# Tuning a minibinder against a GNAT acetyltransferase

The surface this binder covers is a patchwork of helix, strand and loop, with charged side chains lying beside small nonpolar ones. It belongs to a GNAT family acetyltransferase from Actinomycetota.

Target sequence: MRIRAVRESELELLQEIERAAGQAFRDIGMPEIAEDPPLPVSVLDGYRRAGRAWVADLDGPAGYVITDVVDGHPHVEQVSVHPRAARRGVGRALIGHLAAPVLTLTTFAEVPWNAPYYRRLGFVELADAELTPALREIREREAEHGLDRWPRICMRRCL

Starting binder, 85 residues: MEGLENLSEEALELVKAMAKFMEKNADRVLEVALANEDLKEGEEVEVTFAEYYGDEENVIQIILTFEKDKDGNLKVKSKVKKIEQ

Computed backbone of the complex, before any changes:
Amino acid sequence: MRIRAVRESELELLQEIERAAGQAFRDIGMPEIAEDPPLPVSVLDGYRRAGRAWVADLDGPAGYVITDVVDGHPHVEQVSVHPRAARRGVGRALIGHLAAPVLTLTTFAEVPWNAPYYRRLGFVELADAELTPALREIREREAEHGLDRWPRICMRRCL
Amino acid sequence: MEGLENLSEEALELVKAMAKFMEKNADRVLEVALANEDLKEGEEVEVTFAEYYGDEENVIQIILTFEKDKDGNLKVKSKVKKIEQ
Repeated sequence: MRIRAVRESELELLQEIERAAGQAFRDIGMPEIAEDPPLPVSVLDGYRRAGRAWVADLDGPAGYVITDVVDGHPHVEQVSVHPRAARRGVGRALIGHLAAPVLTLTTFAEVPWNAPYYRRLGFVELADAELTPALREIREREAEHGLDRWPRICMRRCL
Repeated sequence: MEGLENLSEEALELVKAMAKFMEKNADRVLEVALANEDLKEGEEVEVTFAEYYGDEENVIQIILTFEKDKDGNLKVKSKVKKIEQ
């Protein structure tokens, strides 16, 4: 398995991976999340051009990660692993590739492959008082998009 | 006098951080350059990295800006900023 930059020709495959990975949300009563459309190809291309989009190559793209820059640190915007590549350490390899001093993300607190998974990777939940203005703004936008219908948290990992 | 000593030590740590950045990220920098060969004149793309400097108590942000000039050449500028932890 190799982690590498996404190719322009692979951007639709990232959308397919996200659609496939999202189906697991149906099994836990969150079909609204499973039905969320992936980011448009033009937006994904912006991540590619900025060097903020990576794929796990396992006979082709099997997972991907994209990051934003928040407070000068990478903020994980999305990590998706195709179900056919589940339980092979793909998510860990993608996150490990980011290798930054500080990583942040937001995620669902009670979804087994969300906050519990990130805790095993060394992420720690941030209390409300620990949120920077930028992280607070992200959480507010998520709430405006209806994501706080389910418990959500911000997490941070320092290496 | 103390200010000069602190500046010199800080400058050395920043140079070490830049060296570590280049060692770790040359391939990624090249990939961004290749991904942006089709930039039009006046368009820019910005890539941001973070790196520890000193005894891992501090983080710097390294910002690369890629820009196409009127001759079609891709130029790169760099900026380094300290990030408060």

All structures and changes in binding described here come from computation, and none has been measured at the bench.

At the start, the binder's first helix and the loop after it meet the target around R49, G51 and W54. Two binder strands cover the target's A50, V69, H73, P101 and L159. Each variant is built on the incumbent, the best design so far, and compared with it.

## 1. D38T

Grafting D38T onto the starting design loosens its predicted grip on the target. The binder's D38 sits in a loop and forms a salt bridge with the target's R49. Threonine can hydrogen-bond but offers no charge to pair with arginine, which probably explains why the variant has no reliable docking position.

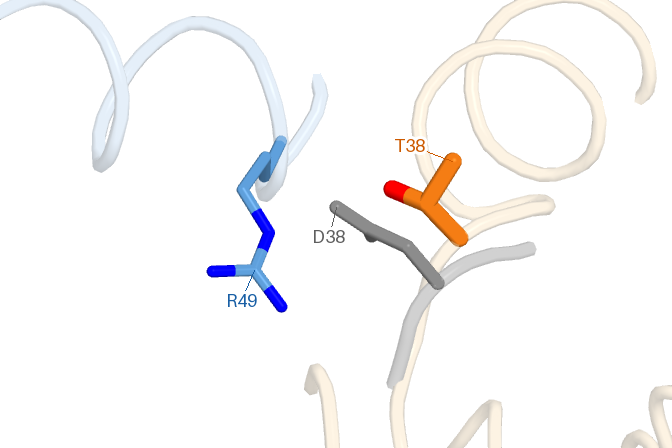
D38T beside target R49, with the old side chain in gray, the new one in orange and the target in blue. Throughout, dashed lines are the polar contacts of just the one model drawn; the discussion ignores those that don't recur across predictions.

## 2. A35M

Carrying A35M, the binder is predicted to interact far more weakly than the incumbent. A35, in the first helix, hydrogen-bonds through its backbone to target R49, while the methionine variant cannot be placed with confidence. A backbone contact demands a close approach, and I suspect the long side chain gets in the way.

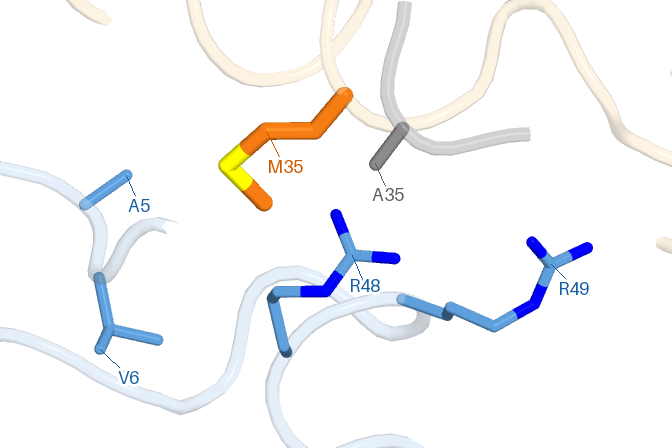
A35M with target A5, V6, R48 and R49.

## 3. Q61E

The modelled complex with the Q61E variant is much less tight than the incumbent's. Q61, on the binder's second strand, only grazes target V69 and G72, yet with glutamate the binding mode becomes uncertain. A charge may be costly in this fairly nonpolar spot, though such light contacts hardly explain so large a drop.

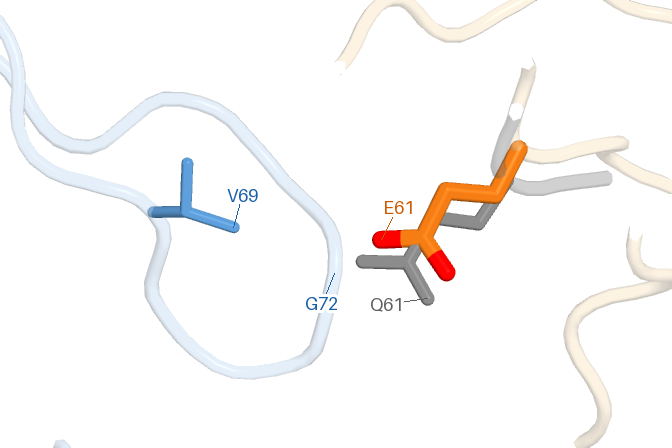
Q61E with target V69 and G72.

## 4. V59I

With V59I, the binder is predicted to bind more strongly than the incumbent. Valine and isoleucine both rest against target H73 and P101 from the second strand. Isoleucine keeps the beta-branching that suits a strand and adds one carbon, which plausibly fills the space by those rings better. V59I is carried forward.

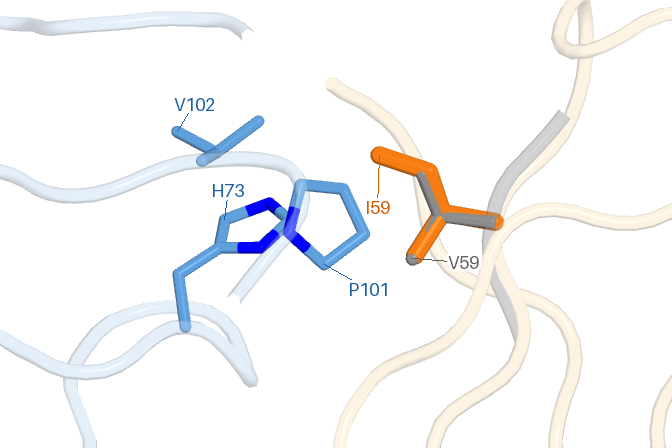
V59I with target H73, P101 and V102.

## 5. E46I+E84M

Should the binder carry E46I+E84M, its predicted affinity holds about steady. Position 46, on the first strand, brushes target A50 as either residue. Position 84, in the C-terminal loop, keeps its backbone hydrogen bond to target H73, a contact that needs no particular side chain. The new hydrophobic groups find no new partners, and neither is kept.

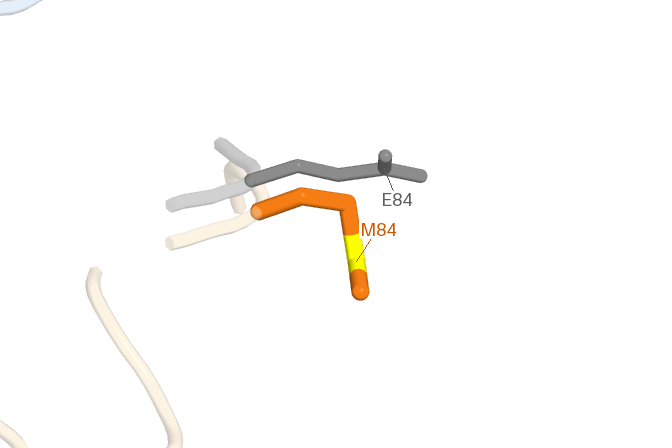
E84M, with no target residue near enough to draw.

## 6. R28Y

Introducing R28Y greatly loosens the computed grip. In the starting design, the helical R28 lay against target W54 and hydrogen-bonded to the backbone of G51, but in the incumbent it has no consistent partner. The tyrosine variant yields no trustworthy complex. A rigid ring may fit poorly where a flexible arginine can adjust, although the incumbent's contacts do not establish that.

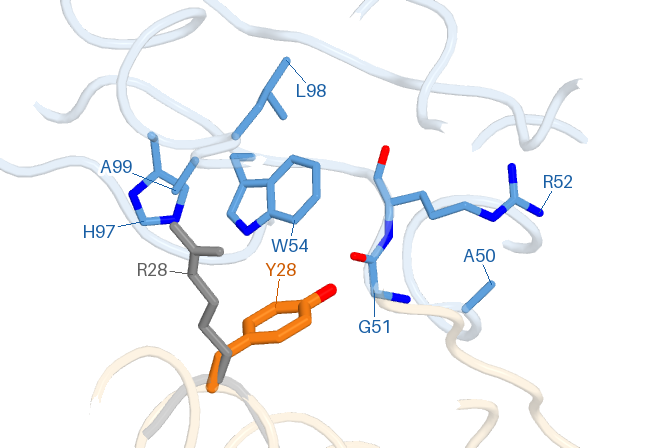
R28Y, laid onto the earlier design's pose, with target residues including G51, W54 and H97.

## 7. T48S+A50P

With T48S+A50P, the binder's predicted interaction roughly matches the incumbent's. Both mutations are on the first strand. Serine stays against target V69 as threonine did, and proline takes over alanine's contact with target P101. The partners are unchanged, though opposing effects could be hidden within the pair. The incumbent stays.

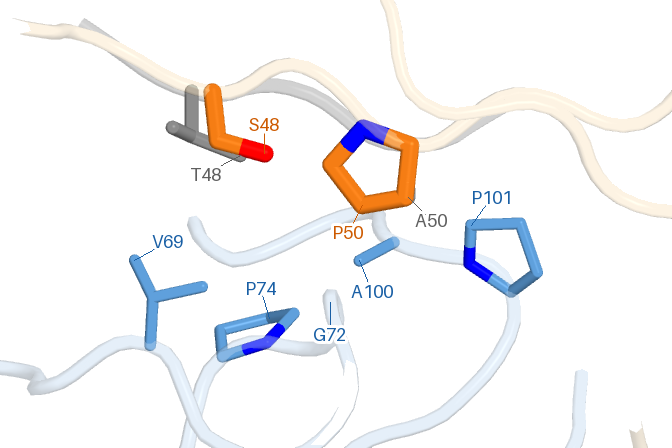
T48S+A50P with target V69, G72, P74, A100 and P101.

## 8. E84R

The E84R variant is expected to form a less tight complex than the incumbent. The backbone hydrogen bond from position 84 to target H73 disappears, arginine finds no lasting replacement, and the neighboring binder residue I83 loses touch with target G72. Since methionine preserved that bond, the charge reversal may be shifting the tail in this background.

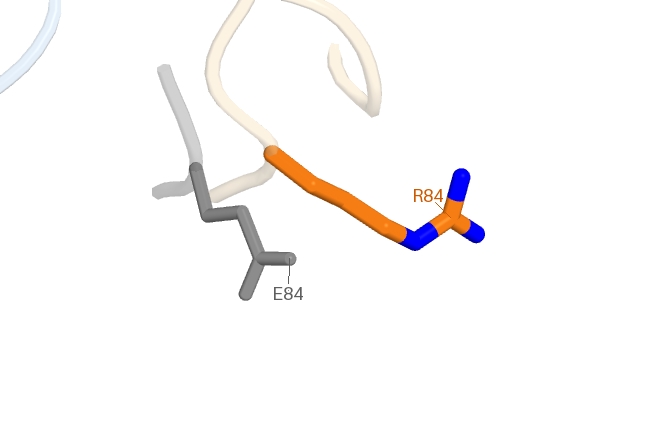
E84R, with no target residue close enough to show.

## 9. Y52M+Q85T

Y52M+Q85T gives a binder predicted to bind far more weakly, with no dependable placement on the target. Y52, on the first strand, lies against target P101 and L159, whereas the terminal Q85 only skims H73. Aromatic rings sit well against proline, so losing tyrosine is the likelier cause, but the pair does not separate the two mutations.

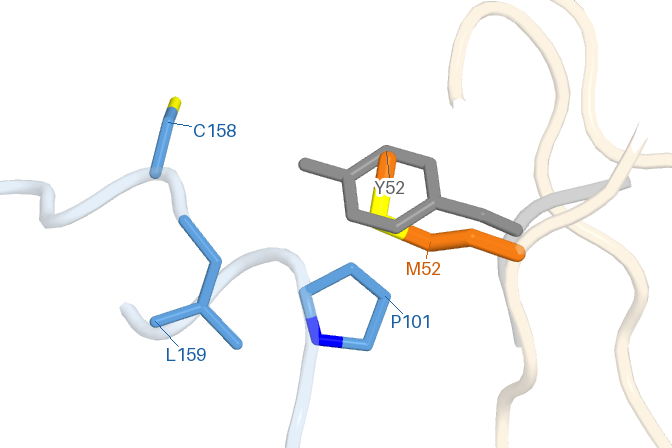
Y52M with target P101, C158 and L159.

## 10. T48S

If the binder carries T48S alone, its predicted affinity rises. Serine still touches target V69, so the contacts offer no clear explanation; perhaps removing a methyl group lets the strand settle more comfortably. Set beside variant 7, this suggests that A50P offset a benefit from serine. T48S joins V59I in the incumbent.

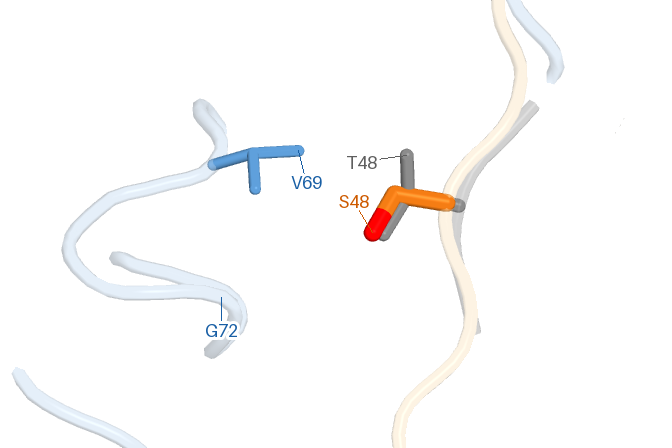
T48S with target V69 and G72.

## 11. R28K+Q61R

Adding R28K+Q61R sharply weakens the modelled hold on the target. In this incumbent, R28 leans on target W54 and Q61 on target G72, and the double mutant has no well-defined binding mode. Lysine keeps the charge but lacks arginine's flat guanidinium, which suits an aromatic neighbor, while position 61 gains bulk and charge. Either could be responsible, as each position also fared badly when mutated alone.

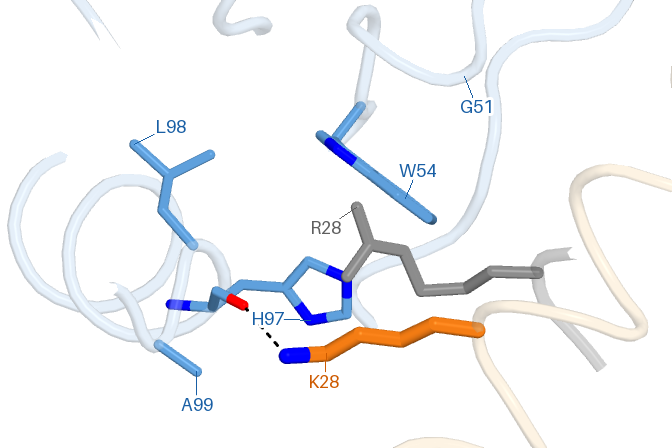
R28K with target G51, W54, H97, L98 and A99.

## 12. E46M

Carrying E46M, the binder makes a much weaker predicted interaction than the incumbent. E46 has only a glancing contact with target A50, yet the methionine variant cannot be docked convincingly. The contacts do not account for this, and loss of charge alone is a poor explanation, because isoleucine was tolerated here in variant 5.

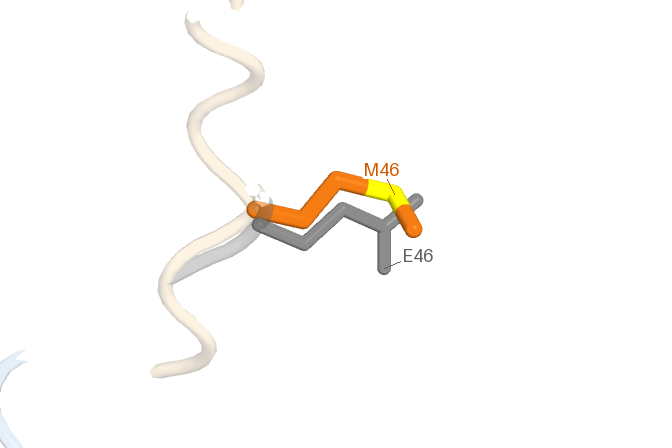
E46M, laid onto the earlier design's pose, with no target residue near enough to draw.

## 13. A35G+E84R

The complex with the A35G+E84R variant is predicted to be tighter than the incumbent's. The backbone hydrogen bond at position 35 moves from target R49 to R48. Position 84, which had no stable contact in the incumbent, now just reaches target H73. Elsewhere, the binder's R28 comes to lie against target H97 and gains hydrogen bonds to it, including to its backbone.

Glycine may let the helix reseat, consistent with the poor showing of bulky methionine there. Still, A35G is not tested alone, and E84R was unfavorable in an earlier background, so the credit belongs to the pair. Both are carried forward.

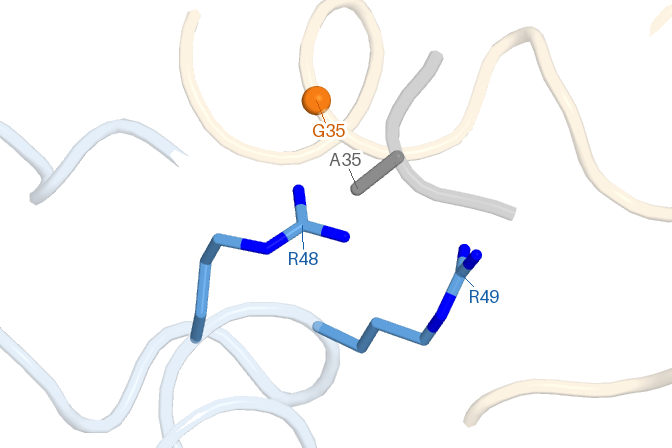
A35G with target R48 and R49.

## 14. Y52G

With Y52G, the binder is computed to bind more weakly than the incumbent. Tyrosine covers target P101 and L159 and hydrogen-bonds to the L159 backbone, whereas glycine keeps only a faint touch on P101. The binder's A50 picks up contact with that proline, but a methyl group is evidently a poor substitute for the ring. This supports the suspicion about Y52 in variant 9.

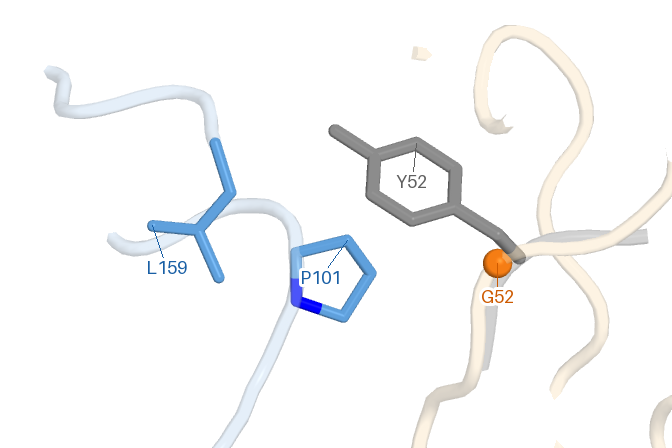
Y52G with target P101 and L159.

## 15. E46Y

Should the binder carry E46Y, its expected affinity falls steeply. As with methionine, a marginal contact with target A50 gives way to a complex that cannot be modelled with confidence. The effect may run through the binder's own strand, where beta-branched isoleucine was accepted, but the interface contacts leave it unexplained.

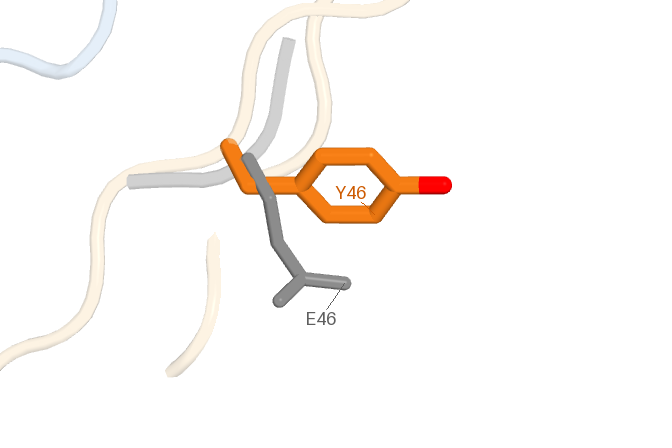
E46Y, laid onto the earlier design's pose, with no target residue close enough to show.

## The resulting design

The best design is variant 13, which carries A35G+T48S+V59I+E84R. It is predicted to bind far better than the starting design, through a confidently modelled interface.

Final sequence: MEGLENLSEEALELVKAMAKFMEKNADRVLEVALGNEDLKEGEEVEVSFAEYYGDEENIIQIILTFEKDKDGNLKVKSKVKKIRQ

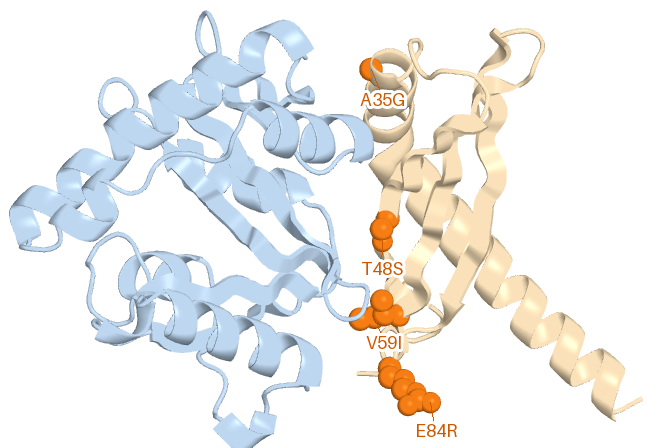
The whole final complex, with the target in pale blue, the binder in pale orange and the side chains that differ from the start as orange spheres.

## What this target wants

Along the binder's first helix and the following loop, the predictions favor polar contacts and a close approach. Target R49 takes a salt bridge from an acidic residue at binder position 38 and hydrogen bonds from N36. Nearby, position 35 does best small, with its backbone bonded to target R48. Arginine is preferred at binder position 28, against target W54 and H97. The final model also pairs binder E31 with target R2, though no variant tests this.

Across the strands, the predictions favor closely fitted, uncharged side chains: tyrosine at binder position 52 for target P101 and L159, isoleucine at 59 for H73 and P101, and serine at 48 for V69. Binder V45 and V47 cover target A50, and I83 meets target G72 and H73, all three also untested.

The models argue against neutralizing the binder's D38, adding bulk at 35, replacing R28 or Y52, introducing charge at 61, and putting methionine or tyrosine at 46. Positions 46 and 61 show that a residue with little target contact is not necessarily free to change, and E84R shows that a mutation needs judging together with the others it accompanies.